The target was an HxlR-family transcriptional regulator from Bacteroidota, or possibly a single domain of it.

Target sequence: MIRKEIKKDFDMAECSVRNILDRFGDKWSLMVIDLLREGKLRYSELDNKIESISQKMLTVTLKSLETDGLISRKVYPQIPPRVEYTLTELGQTLLPAIDMLKKWAADSMPAILAARSKMATPSAP

Starting minibinder, 69 residues: GPEEREALLEHLRSILALFEEFVDNGVRLSDDSVYDLLGYMIFEAPESEEIMRLLRRAVRKWRRAKAAR

A model of the two together, with the target as the first chain:
Amino acid sequence: MIRKEIKKDFDMAECSVRNILDRFGDKWSLMVIDLLREGKLRYSELDNKIESISQKMLTVTLKSLETDGLISRKVYPQIPPRVEYTLTELGQTLLPAIDMLKKWAADSMPAILAARSKMATPSAP
Amino acid sequence: GPEEREALLEHLRSILALFEEFVDNGVRLSDDSVYDLLGYMIFEAPESEEIMRLLRRAVRKWRRAKAAR
Repeated sequence: MIRKEIKKDFDMAECSVRNILDRFGDKWSLMVIDLLREGKLRYSELDNKIESISQKMLTVTLKSLETDGLISRKVYPQIPPRVEYTLTELGQTLLPAIDMLKKWAADSMPAILAARSKMATPSAP
Repeated sequence: GPEEREALLEHLRSILALFEEFVDNGVRLSDDSVYDLLGYMIFEAPESEEIMRLLRRAVRKWRRAKAAR
């Protein structure tokens, strides 16, 4: 009984994690959320801040985040239209997880780079 | 439905026509405004070959006007 209940709970948690990882499988979703932490940004400001993203990919990313309820979109009907994005309350709850990831990356990057150097060096048989 | 979609496309066409009219009349439009236009059109009708073609034409016209200053 206990093993079946533990396995059932693990399977439900794994399915939830897989669903979230599928949503954030590209590198842009968490970057967009992180950029919105300080307040609303226009589409153009997001586009400028993520210099390597295509406009198609930014739009797909923003649609996905809006569909998940993590950001909200406001269109000001002027010519040309002004479009603004903000984090929702749900989206803000992701910021501590992003902060933990950023801290791990900052702490771990020297070791990662050292490991990369060893793999690229021909002196290692 | 089809009626709402056609109304949306007509709305987008009119925005792009007015944008080109602004460029033709020498109205200076900021880079940020034009990038917002791009994001708006791609968000609303990414599948419309007509809208994307009109958008590319409008942006090319704006770039040429900006370069000529």

The site on the target combined a largely polar helical surface around Ser44, Gln55 and Thr59, strands bearing Arg73, Val75 and Val83, and a hydrophobic loop containing Ile79, Pro80 and Pro81. The binder's first helix rested against that loop, while its second ran across the site. All structures and binding effects described here were computed rather than measured, so however plausible, they remain predictions.

## Variant 1: position 36

The first swap was aspartate 36 to glutamine, in the binder's second helix. The aspartate formed a salt bridge with target Arg42 and hydrogen bonds to the backbone and side chain of target Ser44. The swap probably impaired binding, and the starting design remained the running best. No reliable pose emerged, but a longer, neutral side chain would lose the charge pairing and might misalign the hydrogen bonds.

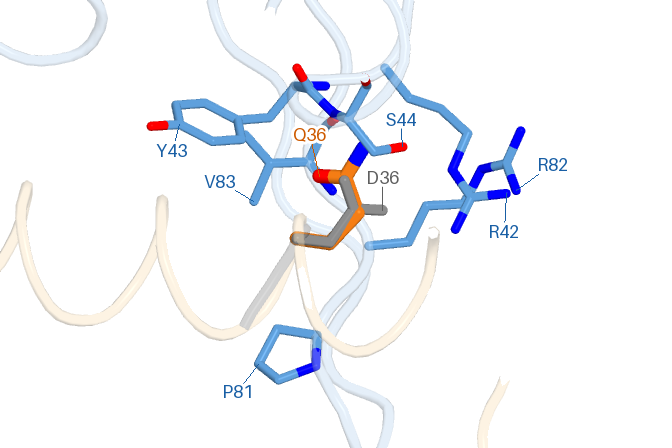
Aspartate 36 to glutamine is overlaid on the earlier pose, with the old side chain gray, the new one orange and target residues, including Arg42 and Ser44, blue. Here and below, any dashes link polar atoms that lie close in one sampled model; the text goes by what most predictions agree on, which may be fewer bonds.

## Variant 2: positions 15, 32 and 40

This variant combined isoleucine 15 to valine, aspartate 32 to leucine and tyrosine 40 to phenylalanine. From the first helix, Ile15 touched target Ile79 and Pro81. From the second, Asp32 touched target Ser44 and hydrogen-bonded to Asn48, while Tyr40 lay against target Val75, Pro81 and Val83. With these swaps, predicted affinity fell, and none was kept. The binder could not be placed with confidence. Reduced loop packing or a lost hydrogen bond may have contributed.

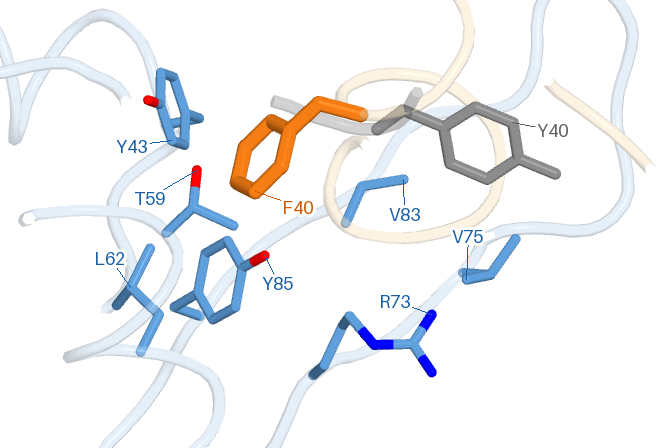
Tyrosine 40 to phenylalanine is shown near target Val75, Val83 and Tyr85.

## Variant 3: position 39

Glycine 39 to leucine added a side chain where the second helix only grazed target Tyr43 and Thr59. When it was applied, contact with the target was expected to weaken, so glycine stayed. The pose was uncertain, but the helix may have sat too close to the target to accommodate leucine.

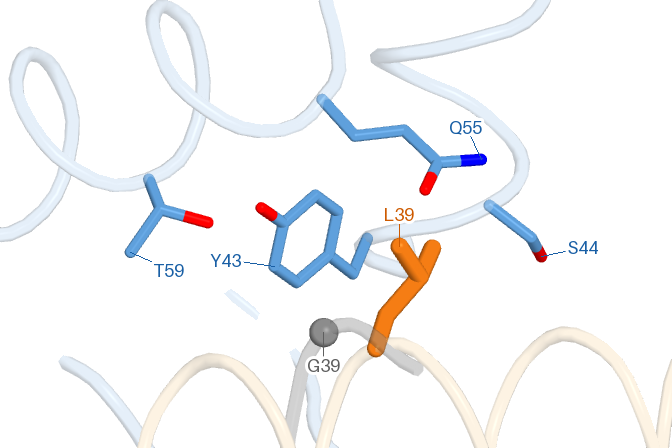
Glycine 39 to leucine is shown beside target Tyr43 and Thr59.

## Variant 4: positions 32, 36 and 39

The swaps were aspartate 32 to methionine, aspartate 36 to glutamine and glycine 39 to isoleucine. The aspartates had engaged target Arg42, Ser44 and Asn48, and the glycine lay near target Tyr43 and Thr59. The combination seemed to diminish predicted affinity and was dropped. There was no dependable pose, though lost polar bonds and crowding were both plausible causes.

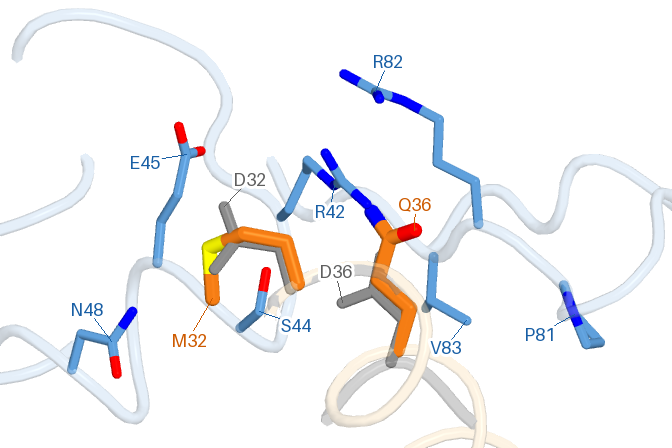
Aspartate 36 to glutamine and aspartate 32 to methionine are overlaid on the earlier pose near target Arg42, Ser44 and Asn48.

## Variant 5: positions 22, 32 and 35

Phenylalanine 22 to tryptophan came with aspartate 32 to glutamate and tyrosine 35 to histidine. Binder Phe22 had touched target Ile79, and the other two had touched target Ser44, with the aspartate also bonding to Asn48. Together, the swaps probably made little difference to modelled binding and were not kept. Trp22 and His35 retained their partners, while Glu32 lost the hydrogen bond and only brushed target Arg42 and Ser44. That bond was apparently dispensable here, unless the other swaps compensated.

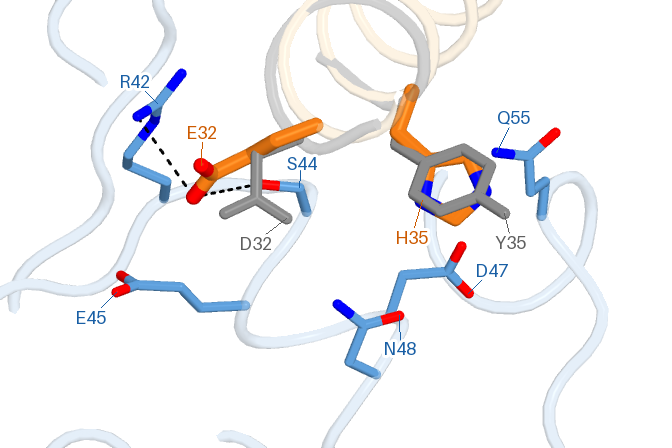
Tyrosine 35 to histidine and aspartate 32 to glutamate are shown with target Arg42, Ser44 and Asn48.

## Variant 6: position 44

Glutamate 44 to isoleucine replaced the binder's salt-bridge partner for target Arg73. Once the binder was modified this way, its computed affinity fell, and glutamate was retained. No trustworthy pose was found. The likely cost was the charge pairing, which a hydrocarbon side chain cannot supply.

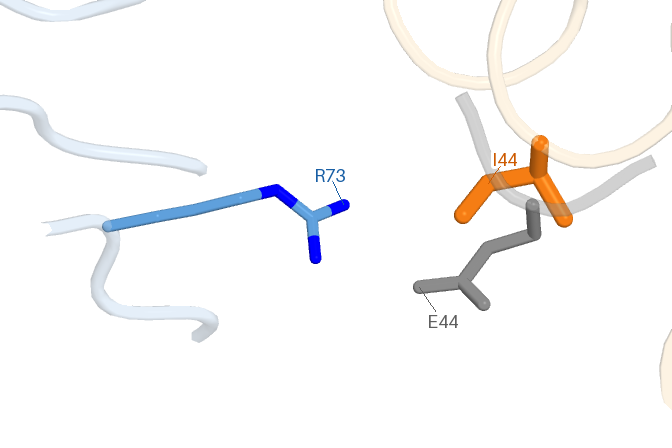
Glutamate 44 to isoleucine is overlaid on the earlier pose beside target Arg73.

## Variant 7: positions 40, 43 and 44

This variant carried tyrosine 40 to isoleucine, phenylalanine 43 to asparagine and glutamate 44 to tryptophan. Binder Tyr40 had covered target Val75, Pro81 and Val83, and Glu44 had paired with target Arg73. Phe43 had rested on target Thr59, Lys63 and Arg73, its backbone hydrogen-bonding to that lysine. With all three swaps applied, binding was predicted to weaken, and they were set aside. The placement was unresolved, but losing both original rings and a salt bridge could explain the result.

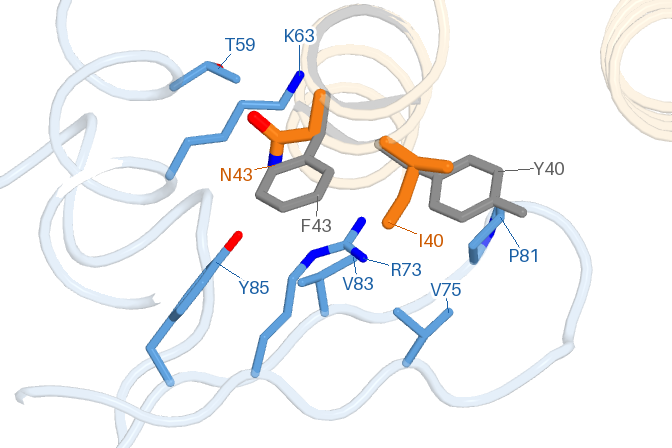
Phenylalanine 43 to asparagine and tyrosine 40 to isoleucine are overlaid on the earlier pose near target Lys63, Arg73 and Val83.

## Variant 8: positions 40, 42 and 43

Tyrosine 40 to histidine was joined by isoleucine 42 to valine and phenylalanine 43 to lysine. Binder Ile42 had touched target Thr59, while the two rings covered the target's valine patch and the surface around Lys63. These swaps appeared to diminish modelled affinity and were discarded. No firm pose resulted. Smaller side chains may have packed less fully, and the new lysine may have been repelled by target Lys63 and Arg73.

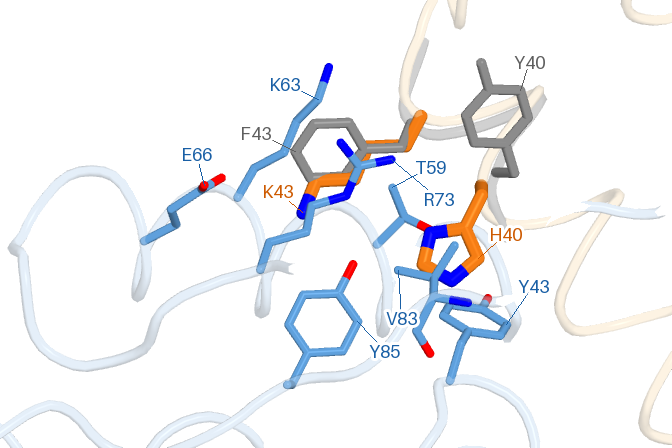
Tyrosine 40 to histidine and phenylalanine 43 to lysine are overlaid on the earlier pose near target Lys63, Arg73 and Val83.

## Variant 9: positions 36, 42 and 43

Here the swaps were aspartate 36 to valine, isoleucine 42 to asparagine and phenylalanine 43 to methionine. The aspartate had bonded to target Arg42 and Ser44, and the other two had shared target Thr59. The set probably impaired binding, according to the prediction, so the starting design stayed the running best. Without a credible pose, lost polar bonds and poorer packing were only possible explanations.

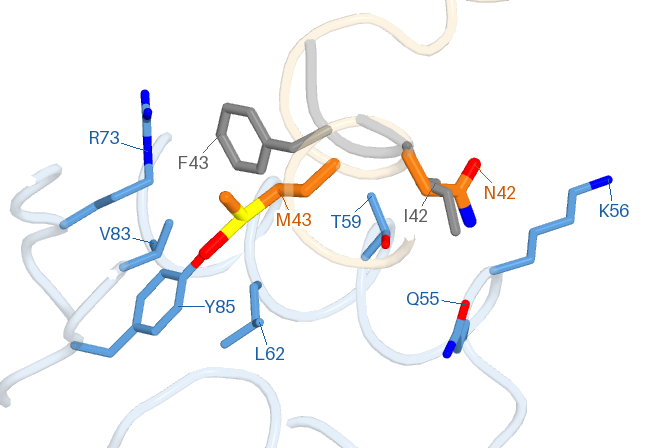
Phenylalanine 43 to methionine and isoleucine 42 to asparagine are shown with target Gln55, Thr59 and Arg73.

## Variant 10: position 43

Phenylalanine 43 to tyrosine added a hydroxyl to the ring lying against target Thr59, Lys63 and Arg73. Through this swap, predicted affinity rose sharply, and the variant became the running best. Tyr43 preserved the packing and the backbone hydrogen bond, and it also touched and hydrogen-bonded to target Glu66. The gain probably arose because the hydroxyl reached a carboxylate partner without sacrificing the ring's fit.

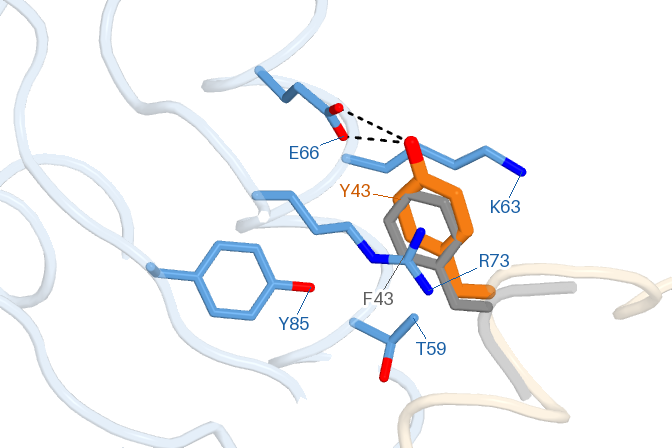
Phenylalanine 43 to tyrosine is shown among target Thr59, Lys63, Glu66 and Arg73.

## Variant 11: position 42

Isoleucine 42 to leucine altered a residue that touched target Gln55 and Thr59 in the running best. When it was applied, binding was expected to persist essentially unchanged, and isoleucine stayed. Leucine met the same partners, suggesting that this spot accepted either branching pattern.

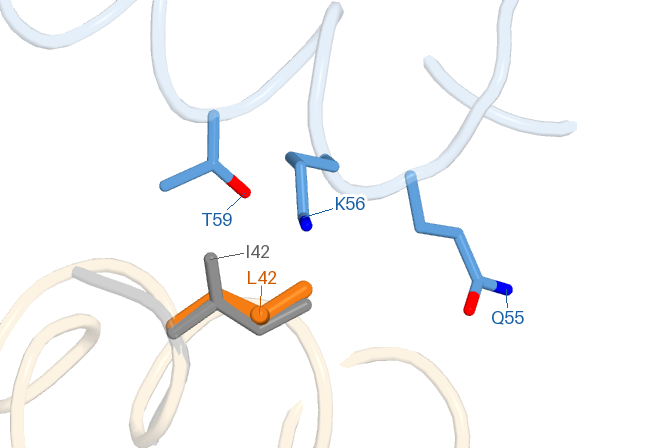
Isoleucine 42 to leucine is shown beside target Gln55, Lys56 and Thr59.

## Variant 12: position 39

Glycine 39 to tryptophan placed a double ring where the binder had lightly touched target Tyr43 and Thr59. The swap seemed to diminish computed affinity severely and was rejected. No convincing pose emerged. As with leucine, the likely problem was a lack of room between helix and target.

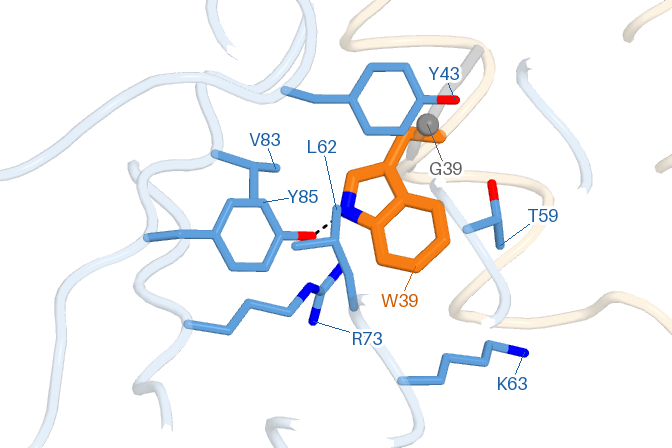
Glycine 39 to tryptophan is shown with target Tyr43, Thr59 and Leu62.

## Variant 13: positions 33, 38 and 42

This variant combined serine 33 to glutamate, leucine 38 to isoleucine and isoleucine 42 to leucine. On the target, the serine had touched Pro80, the leucine Gln55, and the isoleucine both Gln55 and Thr59. The trio probably improved modelled binding, and all three entered the running best. Each new residue kept the same partners, so the contacts did not explain the gain. Leu42 had been neutral alone, which pointed to the other swaps or to the combination.

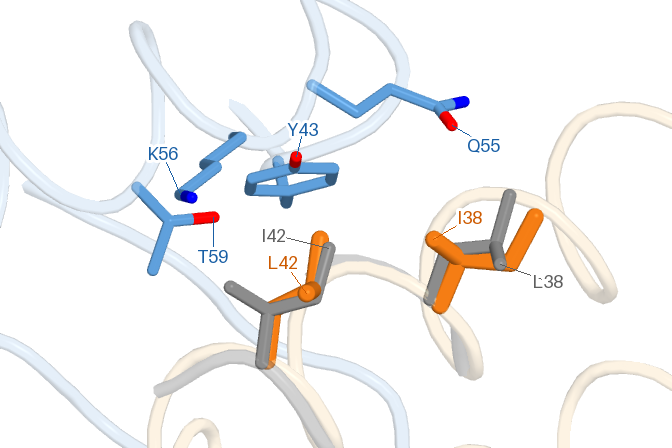
Isoleucine 42 to leucine and leucine 38 to isoleucine are shown near target Gln55 and Thr59.

## Variant 14: positions 32, 38 and 42

Aspartate 32 to histidine accompanied isoleucine 38 to valine and leucine 42 to isoleucine. The aspartate had engaged target Ser44 and Asn48, while the other two covered target Gln55 and Thr59 between them. With the binder so modified, predicted affinity fell, and the running best stood. His32 touched and hydrogen-bonded to target Ser44 but lost Asn48, while Val38 and Ile42 kept their partners. The lost negative charge or valine's smaller size may have mattered.

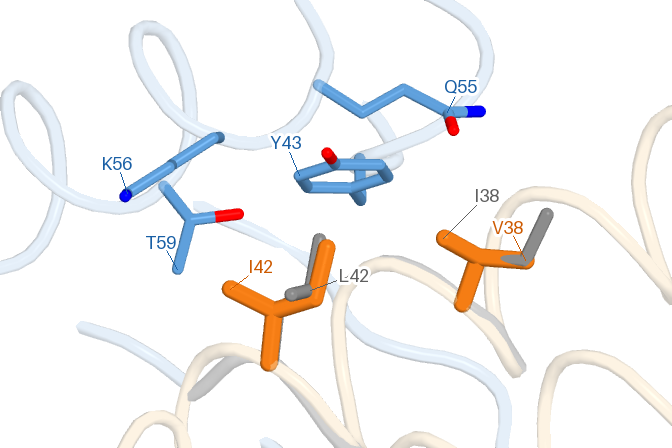
Leucine 42 to isoleucine and isoleucine 38 to valine are shown near target Gln55 and Thr59.

## Variant 15: position 32

Aspartate 32 to isoleucine changed only the residue that touched target Ser44 and hydrogen-bonded to Asn48. When it was applied, binding was expected to weaken, so aspartate stayed. Ile32 rested against target Arg42 and Ser44 without a hydrogen bond. Since glutamate had lost the same bond in a neutral combination, negative charge near target Arg42 may have counted for more than the bond itself.

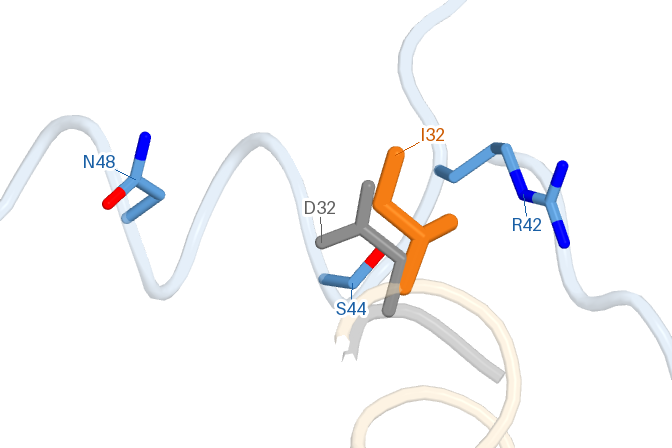
Aspartate 32 to isoleucine is shown with target Arg42, Ser44 and Asn48.

## Variant 16: position 35

Tyrosine 35 to threonine replaced a ring that leaned on target Ser44. The swap seemed to enhance predicted affinity and was carried forward. Thr35 still touched target Ser44 and also met Tyr43 and Asp47. A compact side chain probably settled against this target helix better than tyrosine or histidine had.

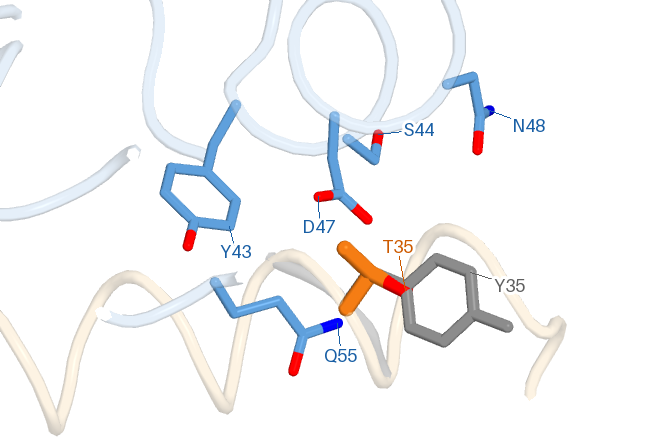
Tyrosine 35 to threonine is shown beside target Tyr43, Ser44 and Asp47.

## The overall best and what the predictions favored

Variant 16 was the overall best, with far better predicted binding than the start. It differed from the start by Glu33, Thr35, Ile38, Leu42 and Tyr43.

Final sequence: GPEEREALLEHLRSILALFEEFVDNGVRLSDDEVTDLIGYMLYEAPESEEIMRLLRRAVRKWRRAKAAR

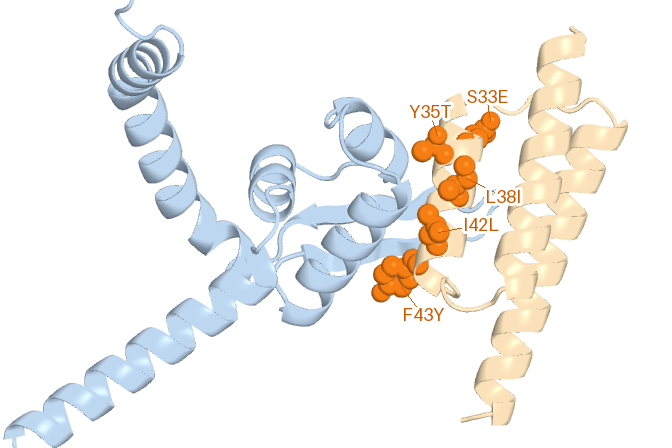
The whole final complex is shown with the target pale blue, the binder pale orange and side chains that differ from the start as orange spheres.

The predictions favored an interface carried mainly by the binder's second helix, with acidic Asp36 and Glu44 paired to target Arg42 and Arg73. Tyrosine at position 43 gave the largest gain, combining ring packing with a hydrogen bond to target Glu66. Position 32 appeared to prefer an acid, position 35 a compact threonine and position 39 glycine.

Aliphatic side chains suited binder positions 38 and 42, although Ile38, Leu42 and Glu33 were favored only as a group. Binder Tyr40 covered the target's valine patch, while binder Ile15, Leu18, Phe22 and Leu37 packed around the hydrophobic loop. None of those five was swapped alone, so their exact requirements remained open.

The predictions argued against bulk at position 39, against removing the charge at 32, 36 or 44, and, on the evidence of combined swaps, against giving up the aromatic ring at 43.